# Substitutions in a minibinder against 6-carboxy-5,6,7,8-tetrahydropterin synthase

The target was bacterial 6-carboxy-5,6,7,8-tetrahydropterin synthase.

Target sequence: MGYQVEVTDSFAAAHQLRGYQGKCENLHGHNWKVSVTLFVKQVNKIGMAIDFAEVKRILSAILQEMDHTFLNQHPHFQKNNPTSENIARYIFDQFSSHLRDKKVKVAGVSVWESENCRAIYYSSQDVVRPF

Starting binder sequence: GRRRAERLFRRFVRKLRELDPGISERVARKIVRNLAMFEDVEAGRMFIKALFSAYREEHPNMDPDTLEELQARYMKFAAEYERELERERRRERR

Predicted structure:
Amino acid sequence: MGYQVEVTDSFAAAHQLRGYQGKCENLHGHNWKVSVTLFVKQVNKIGMAIDFAEVKRILSAILQEMDHTFLNQHPHFQKNNPTSENIARYIFDQFSSHLRDKKVKVAGVSVWESENCRAIYYSSQDVVRPF
Amino acid sequence: GRRRAERLFRRFVRKLRELDPGISERVARKIVRNLAMFEDVEAGRMFIKALFSAYREEHPNMDPDTLEELQARYMKFAAEYERELERERRRERR
């Protein structure tokens, strides 16, 4: 039993997927919508699973690193193609590293490349529900 | 050297904010910093084009002629900065 909380944010950036064609005209820009889902087993003394302001601050700091940049120049994405899948994994790992409360886990990160296209990186043990 | 590159960076951040008064210094610095990492004027141009593609996605109802004019100003800006960076790289190779 537990609670899930979700926060959303977005960032705009450019990326080029290496190995696809490798030419500059394949450089694309997106406004990525990001959703982070956290799993919390218990609420605190005042009935809060987590402080949304704290979660939003962590997410915002991670996204500001990428916002308005060419992701291929980012140290992580110099070695890993900046696909929506790899962006979701990066955010998952960065968010997980910022959490100090061992009772809170990152269940998943969704990254929308467009209105209709989403990539999700998630923990198989913490997958909440299909819908 | 390094002092010249830093002055060039600050100068171009100011130039970008003058041509687009709505942009924050934080965003302007990111754009200029990323332009500095390109060694190819065409790549810098494509970076600007990609950012405006993302902006159009977020603001589908904005006047396209206004966005096209702003994009053109950014592209001229990026080309100017890349040329200045190339001049600095040649001086540093001396």
């Amino acid at each position: 039993m537990g609670y899930q909380v979700e926060v959303t944010d977005s960032f705009a950036a450019a990326h080029q997927l290496r190995g696809y064609q490798g030419k500059c005209e394949n450089l694309h820009g997106h406004n990525w919508k990001v959703s982070v889902t956290l799993f919390v087993k218990q609420v605190n003394k005042i009935g809060m699973a987590i402080d949304f302001a704290e979660v939003k601050r962590i997410l915002s700091a991670i996204l500001q690193e990428m916002d308005h940049t060419f992701l291929n120049q980012h140290p992580h994405f110099q070695k890993n193609n900046p696909t929506s899948e790899n962006i979701a994994r990066y955010i998952f790992d960065q968010f997980s590293s910022h959490l100090r409360d061992k009772k809170v886990k990152v269940a998943g990160v969704s990254v929308w490349e467009s209105e209709n296209c989403r990539a999700i990186y998630y923990s198989s043990q913490d997958v909440v529900r299909p819908f | 050297g390094r002092r010249r590159a830093e002055r060039l960076f600050r100068r171009f951040v100011r130039k970008l904010r003058e041509l687009d008064p709505g942009i924050s210094e934080r965003v302007a610095r990111k754009i200029v910093r990323n332009l500095a990492m390109f060694e190819d004027v065409e790549a810098g141009r494509m970076f600007i084009k990609a950012l405006f593609s993302a902006y159009r996605e977020e603001h589908p109802n904005m006047d396209p002629d206004t966005l096209e004019e702003l994009q053109a100003r950014y592209m001229k800006f990026a080309a100017e900065y890349e040329r200045e960076l190339e001049r600095e790289r040649r001086r540093e190779r001396r």

Binding was never measured; all structures and effects described here were computed by a structure prediction model.

1. The mutant carrying Glu58→Arg, in helix 3 of the binder, was predicted to bind much more tightly than the starting design. Glu58 had rested against target Asn31. The arginine kept that contact, added a hydrogen bond to it and formed a salt bridge with target Asp67. Elsewhere, binder Glu57 engaged target His30, and binder Arg26 settled against target Gln64. Removing a negative charge from the vicinity of Asp67 probably contributed to the gain. This mutant became the running best.

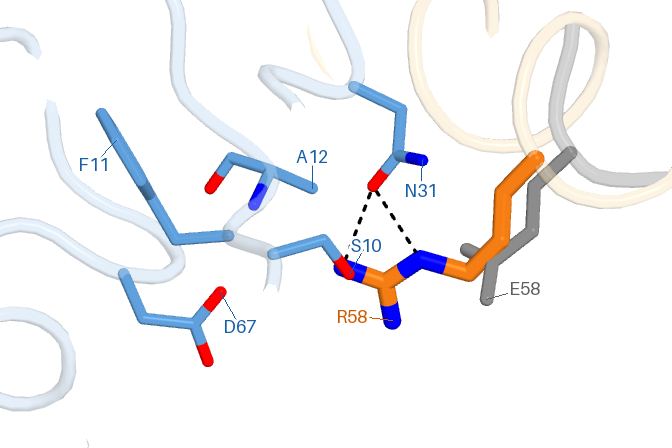
Glu58→Arg near target Ala12, Asn31 and Asp67, with the old side chain in gray, the new one in orange and target residues in blue. Here and below, any dashes link polar atoms that lie close in one sampled model; some don't hold up in repeat predictions, and the text doesn't count them.

2. With Lys30→Glu, in helix 2, predicted binding was much weaker than for the running best. The lysine had donated hydrogen bonds to the backbone of target Gln64 and Asp67, whereas the glutamate only lay against target Thr69. Binder Glu57 also lost its hold on target His30. A carboxylate cannot donate to backbone carbonyls, and it was probably repelled by the target's acidic Glu65 and Asp67. The substitution was discarded.

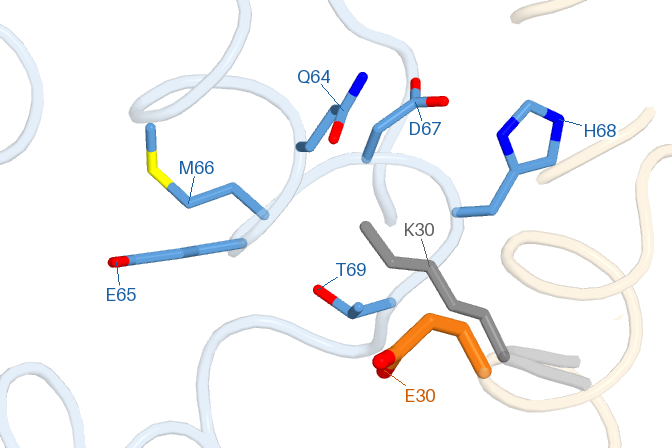
Lys30→Glu beside the target segment from Gln64 to Thr69.

3. Glu57→Phe, in helix 3, gave weaker predicted binding. The glutamate had formed hydrogen bonds with target His30 and the backbone of target Asn31, but the phenyl ring only grazed Asn31. Binder Ala54 and Arg58 also lost packing against target Gly29 and Asn31, respectively. The ring apparently found too little surface to make up for the polar contacts, and Glu57 was retained.

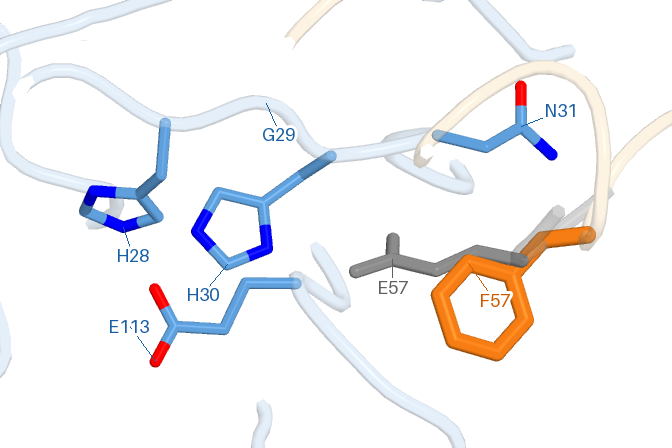
Glu57→Phe with target His28, Gly29, His30 and Asn31.

4. The double mutant with Asn34→Phe in helix 2 and Ala50→Arg in helix 3 was predicted to bind much more weakly. Asn34 had touched target Thr69 and hydrogen-bonded to the backbone of target Phe70, while Ala50 had sat against target Ala14 and His28. The mutant could not be placed reliably on the target, so its contacts were unknown. Loss of the hydrogen bond or crowding by either large side chain could have been responsible. Neither substitution was kept.

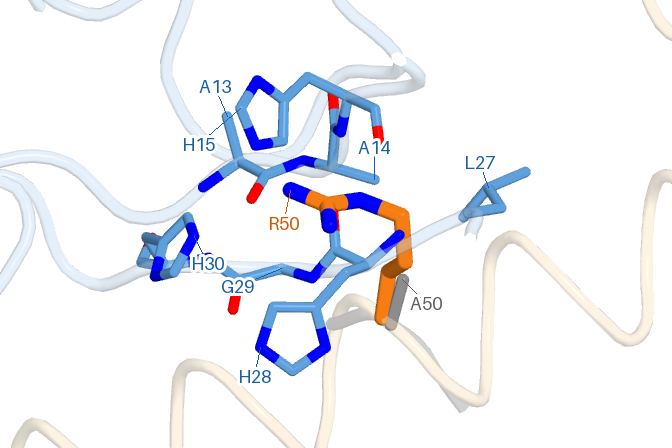
Ala50→Arg near target Ala14 and His28, with the mutant superimposed on the earlier design's pose.

5. Predicted binding was weaker when Arg26→Tyr and Lys30→Arg were combined in helix 2. Where Arg26 had leaned on target Gln64, the tyrosine formed a hydrogen bond to that residue's backbone. Arg30 preserved the lysine's bonds to the backbone of target Gln64 and Asp67 and added packing against target Glu65, His68 and Thr69. These contacts did not explain the decline, which could not be assigned to either substitution. The running best was unchanged.

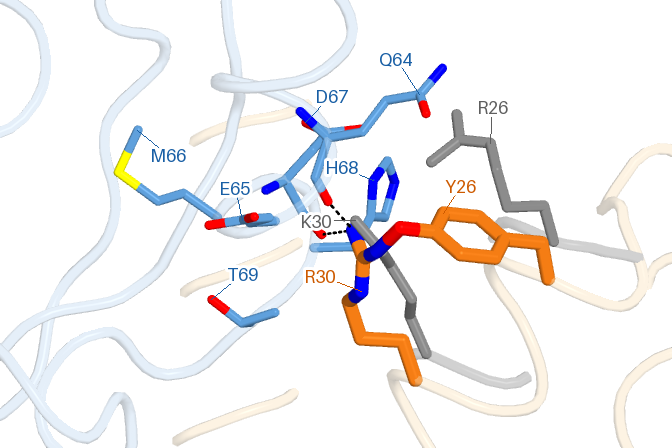
Arg26→Tyr and Lys30→Arg along target residues Gln64 to Thr69.

6. Ala54→Leu in helix 3, together with Ala79→Ser in helix 4, made predicted binding much stronger. Ala54 had contacted target Ala12, Gly29 and His30. The leucine covered the same residues and also reached target Asn31, to which its backbone formed a hydrogen bond. Contacts shifted in helix 2 as well: binder Asn34 gained a hydrogen bond from its backbone to target Gln73, Lys30 moved its bonding to the backbone of target Glu65, and Ile31 left target His68. Binder position 79 had no lasting contact with the target before or after. Fuller packing by the leucine was therefore the likelier cause, although it was not tested alone. Both substitutions entered the running best.

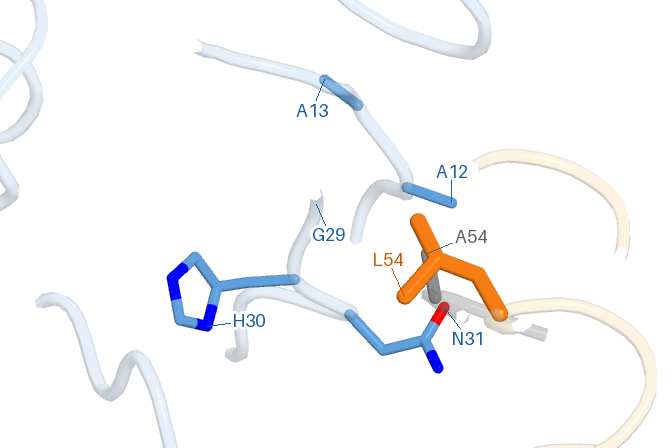
Ala54→Leu with target Ala12, Gly29, His30 and Asn31.

7. For the helix 3 pair Glu57→Lys and Arg58→Met, predicted binding was much weaker. Both original residues had hydrogen-bonded to target Asn31. The mutant adopted a different pose, in which Lys57 had no persistent partner and Met58 lay against target Gly22, Lys23 and Cys24. Reversing one charge while removing the neighboring hydrogen-bond donor may have released this part of the helix from Asn31. The pair was not carried forward.

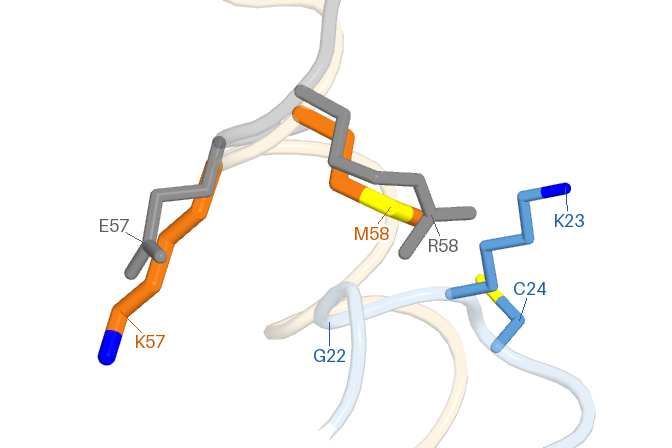
Glu57→Lys and Arg58→Met with target Gly22, Lys23 and Cys24, the earlier binder being superimposed on the mutant's pose.

8. A mutant with Asn34→Pro and Met37→Asp, both in helix 2, was predicted to bind far more weakly. Asn34 had engaged target Thr69, Phe70 and Gln73, and Met37 had also rested on Gln73. The binder was repositioned, leaving Pro34 in marginal contact with target Gly29 and the backbone of Asp37 bonded to target Asn31. Proline cannot donate hydrogen bonds and may have distorted the helix, while aspartate is a poor replacement for methionine's long nonpolar chain. Their effects could not be separated, and both were dropped.

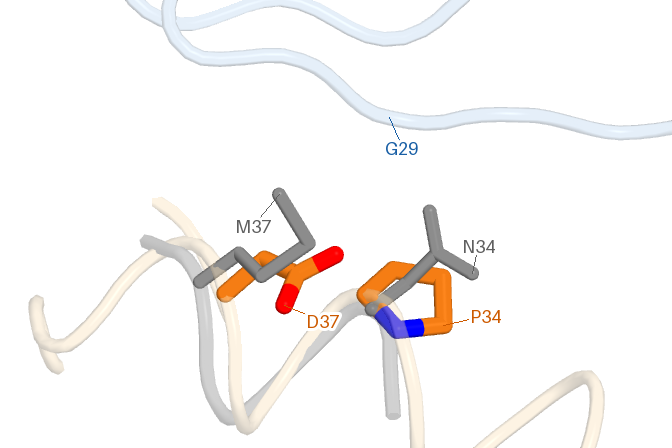
Asn34→Pro and Met37→Asp with target Gly29, the earlier binder being overlaid on the mutant's pose.

9. Leu51→Phe with Arg58→Lys, in helix 3, led to much weaker predicted binding. Leu51 had touched only target His68, and the phenylalanine extended to target Ala12, Ala13 and Ala14 as well. Lys58, however, did not maintain the arginine's contacts with target Asn31, and binder Leu54 lost both its backbone bond to Asn31 and its packing against target Ala12. The larger ring may have displaced its neighbors on the helix, but a contribution from the lysine could not be excluded. The running best stood.

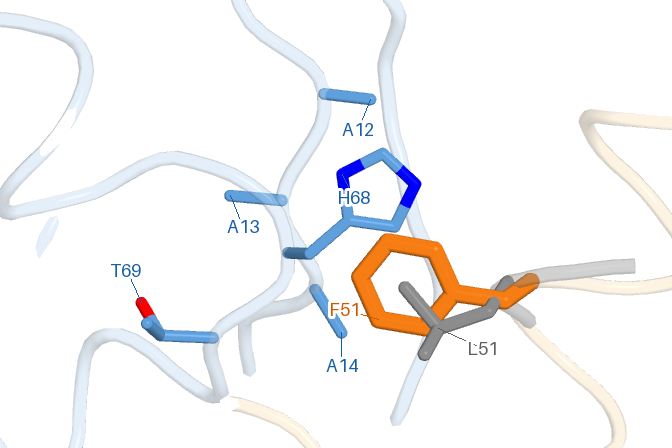
Leu51→Phe among target Ala12, Ala13, Ala14 and His68.

10. The combination of Lys30→Asn in helix 2 and Ala50→Thr in helix 3 was predicted to bind more tightly. Lys30 had been bonded to the backbone of target Glu65; the asparagine bonded instead to the backbone of target Gln64 and Asp67 and stayed against target Thr69. Thr50 kept the alanine's contact with target His28 and added target Ala14. Binder Ile31 and Phe47 both gained packing against target His68. A short, neutral donor and a modestly larger side chain plausibly let the two helices sit more snugly, though their individual contributions were unresolved. This mutant became the running best.

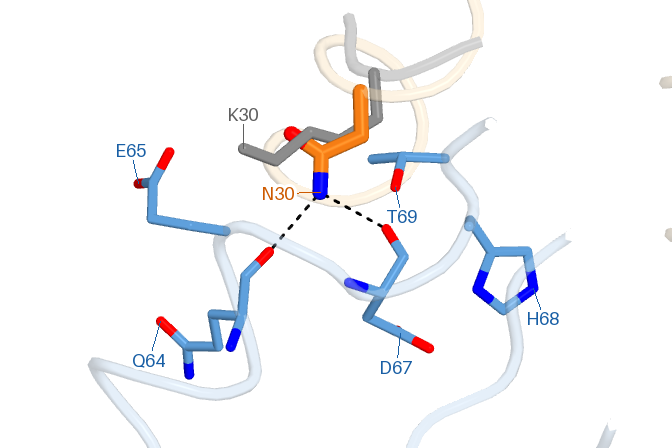
Lys30→Asn with target Gln64, Asp67, His68 and Thr69.

11. Val27→Ala, in helix 2, left predicted binding about the same. The alanine lay against target His68 just as the valine had, which suggested that a single methyl group was enough for this contact. With no clear gain, Val27 was retained.

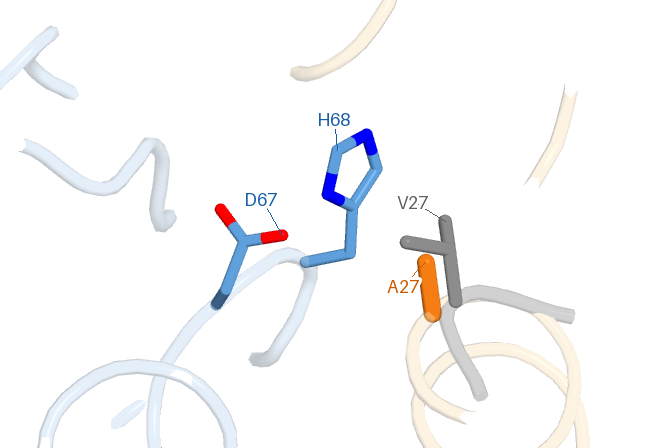
Val27→Ala next to target Asp67 and His68.

12. The Arg58→Asn mutant, altered in helix 3, was predicted to bind about as tightly as the running best. The asparagine preserved the hydrogen bond to target Asn31 without the arginine's packing. A positive charge thus seemed unnecessary in this background, where Arg58 no longer formed a salt bridge with target Asp67. This fitted the idea that the first mutant had benefited from losing its glutamate. Arg58 stayed in place.

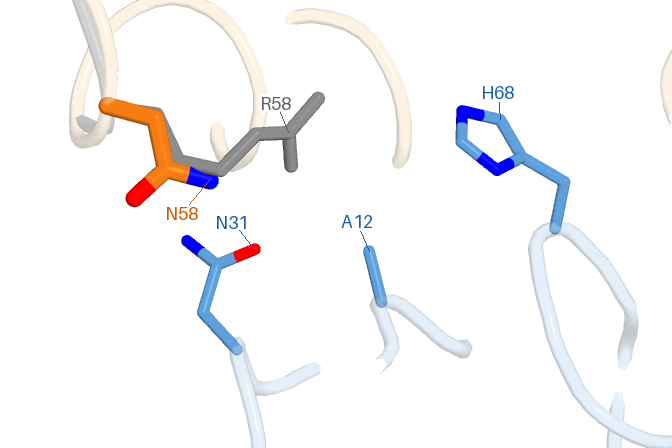
Arg58→Asn with target Ala12, Asn31 and His68.

13. With Arg58→Thr, predicted binding was essentially unchanged. The threonine kept the packing against target Asn31 but gave up the hydrogen bond, the reverse of the asparagine mutant. Together, the two results suggested that a small, neutral polar residue could serve here through either kind of contact. The substitution was not adopted.

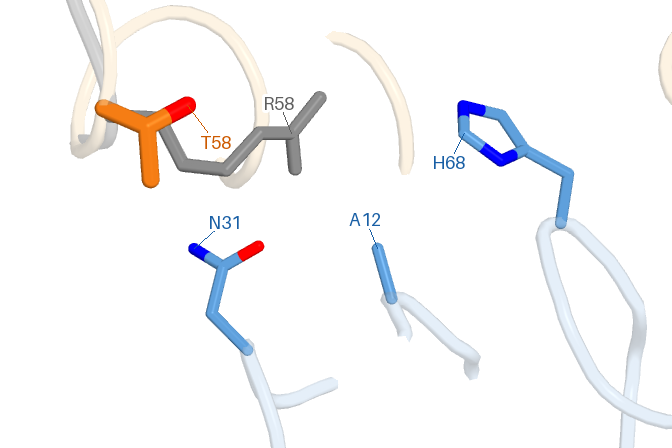
Arg58→Thr beside target Ala12, Asn31 and His68.

14. Pairing Phe47→Ile with Arg58→Ser in helix 3 made predicted binding much weaker. Phe47 had nestled among target Ala14, His68, Thr69 and Phe70, bridging a strand and a loop, and Arg58 had held target Asn31. No dependable arrangement of the mutant complex emerged. Since position 58 had tolerated other small polar residues, loss of the broad aromatic ring was the more probable cause, although neither substitution was examined separately. Both were discarded.

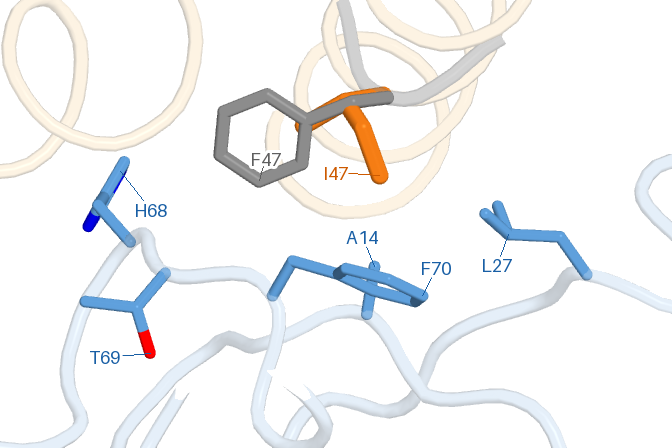
Phe47→Ile among target Ala14, Leu27, His68, Thr69 and Phe70.

15. Arg33→Met, in helix 2, had no appreciable effect on predicted binding. The arginine had only brushed target Glu65 and Thr69, and the methionine made no consistent contact. The position appeared too peripheral for its charge to matter, and Arg33 was kept.

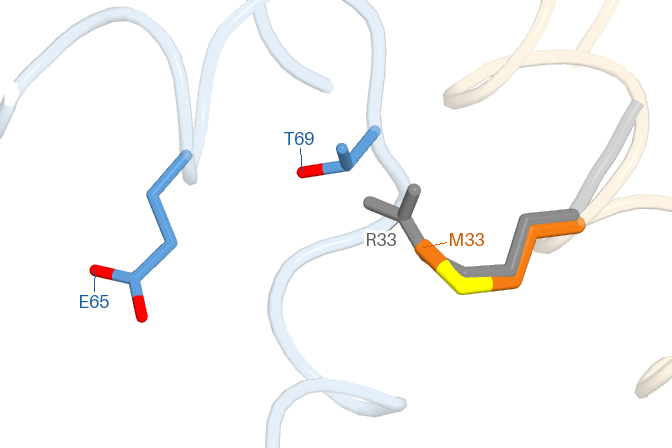
Arg33→Met near target Glu65 and Thr69.

16. Predicted binding of the helix 2 mutant Arg26→Met was comparable to that of the running best. The arginine had both packed against and hydrogen-bonded to target Gln64, which the methionine scarcely reached. That bond apparently contributed little, perhaps because water competes for polar groups at the rim of an interface. The running best was retained.

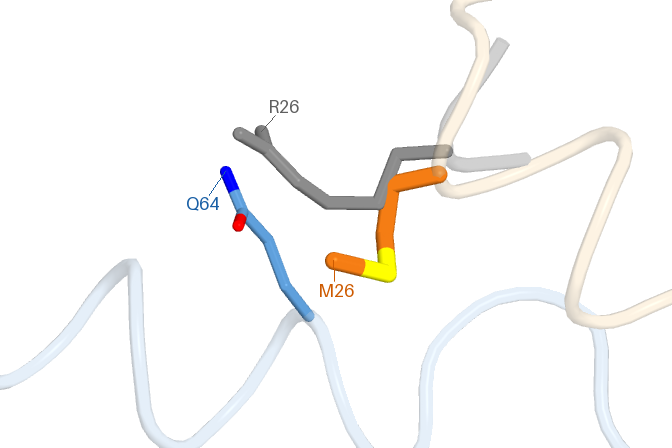
Arg26→Met with target Gln64.

17. The mutant combining Leu54→Gly and Glu57→Leu in helix 3 was predicted to bind much more weakly. Leu54 had covered target Ala12, Gly29, His30 and Asn31, and Glu57 had hydrogen-bonded to Asn31. Each replacement made only glancing contact with that residue. Farther away, binder Asn34 and Phe38 lost their contacts with target Gln73. Glycine offers no side chain for packing and tends to destabilize helices, and leucine cannot reproduce a carboxylate's hydrogen bonds, so both may have contributed. Neither was kept.

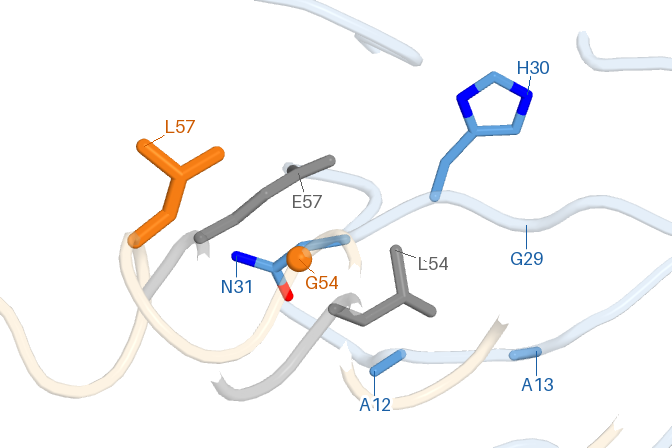
Leu54→Gly and Glu57→Leu with target Ala12, Gly29, His30 and Asn31.

The best design overall was mutant 10, which carried Lys30→Asn, Ala50→Thr, Ala54→Leu, Glu58→Arg and Ala79→Ser. Its interface was modelled with confidence, and it was predicted to bind much more tightly than the starting design.

Final binder sequence: GRRRAERLFRRFVRKLRELDPGISERVARNIVRNLAMFEDVEAGRMFIKTLFSLYRERHPNMDPDTLEELQARYMKFASEYERELERERRRERR

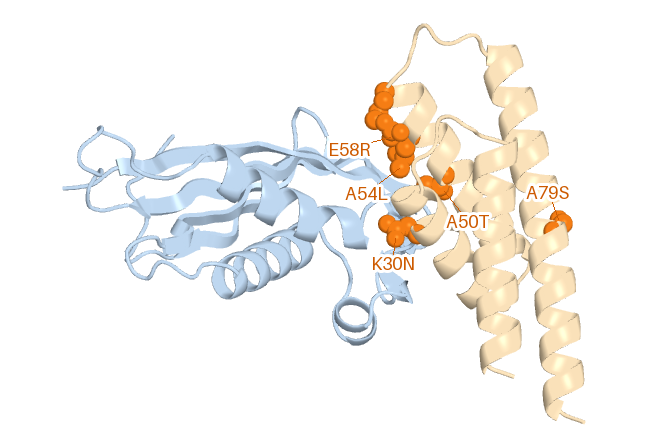
The final complex, with the target in pale blue, the binder in pale orange and side chains that differ from the start as orange spheres.

The predictions favored a binder whose helix 3 fitted closely against the target strands bearing Ala12 to Ala14 and His28 to Asn31. The preferred binder residues were an aromatic ring at 47, a compact side chain such as threonine at 50, and leucines at 51 and 54. Beside target Asn31, the predictions favored a hydrogen-bonding glutamate at binder position 57 and a non-acidic polar residue at 58, where arginine, asparagine and threonine performed alike.

Along the target segment from Gln64 to Gln73, the predictions favored side chains able to hydrogen-bond to the backbone, with asparagine at binder positions 30 and 34. Binder Ile31, Met37, Phe38 and Met46 supplied surrounding nonpolar contacts, while positions 26, 27 and 33 each tolerated a single substitution.

The clearest things to avoid were glutamate at binder positions 30 and 58, both near target Asp67, and phenylalanine at 57. Less certainly, because the evidence came from double mutants, the predictions also disfavored proline at 34, aspartate at 37, bulky replacements at 34, 50 or 51, and smaller ones for Phe47 or Leu54. Additional contacts did not in themselves mean stronger predicted binding.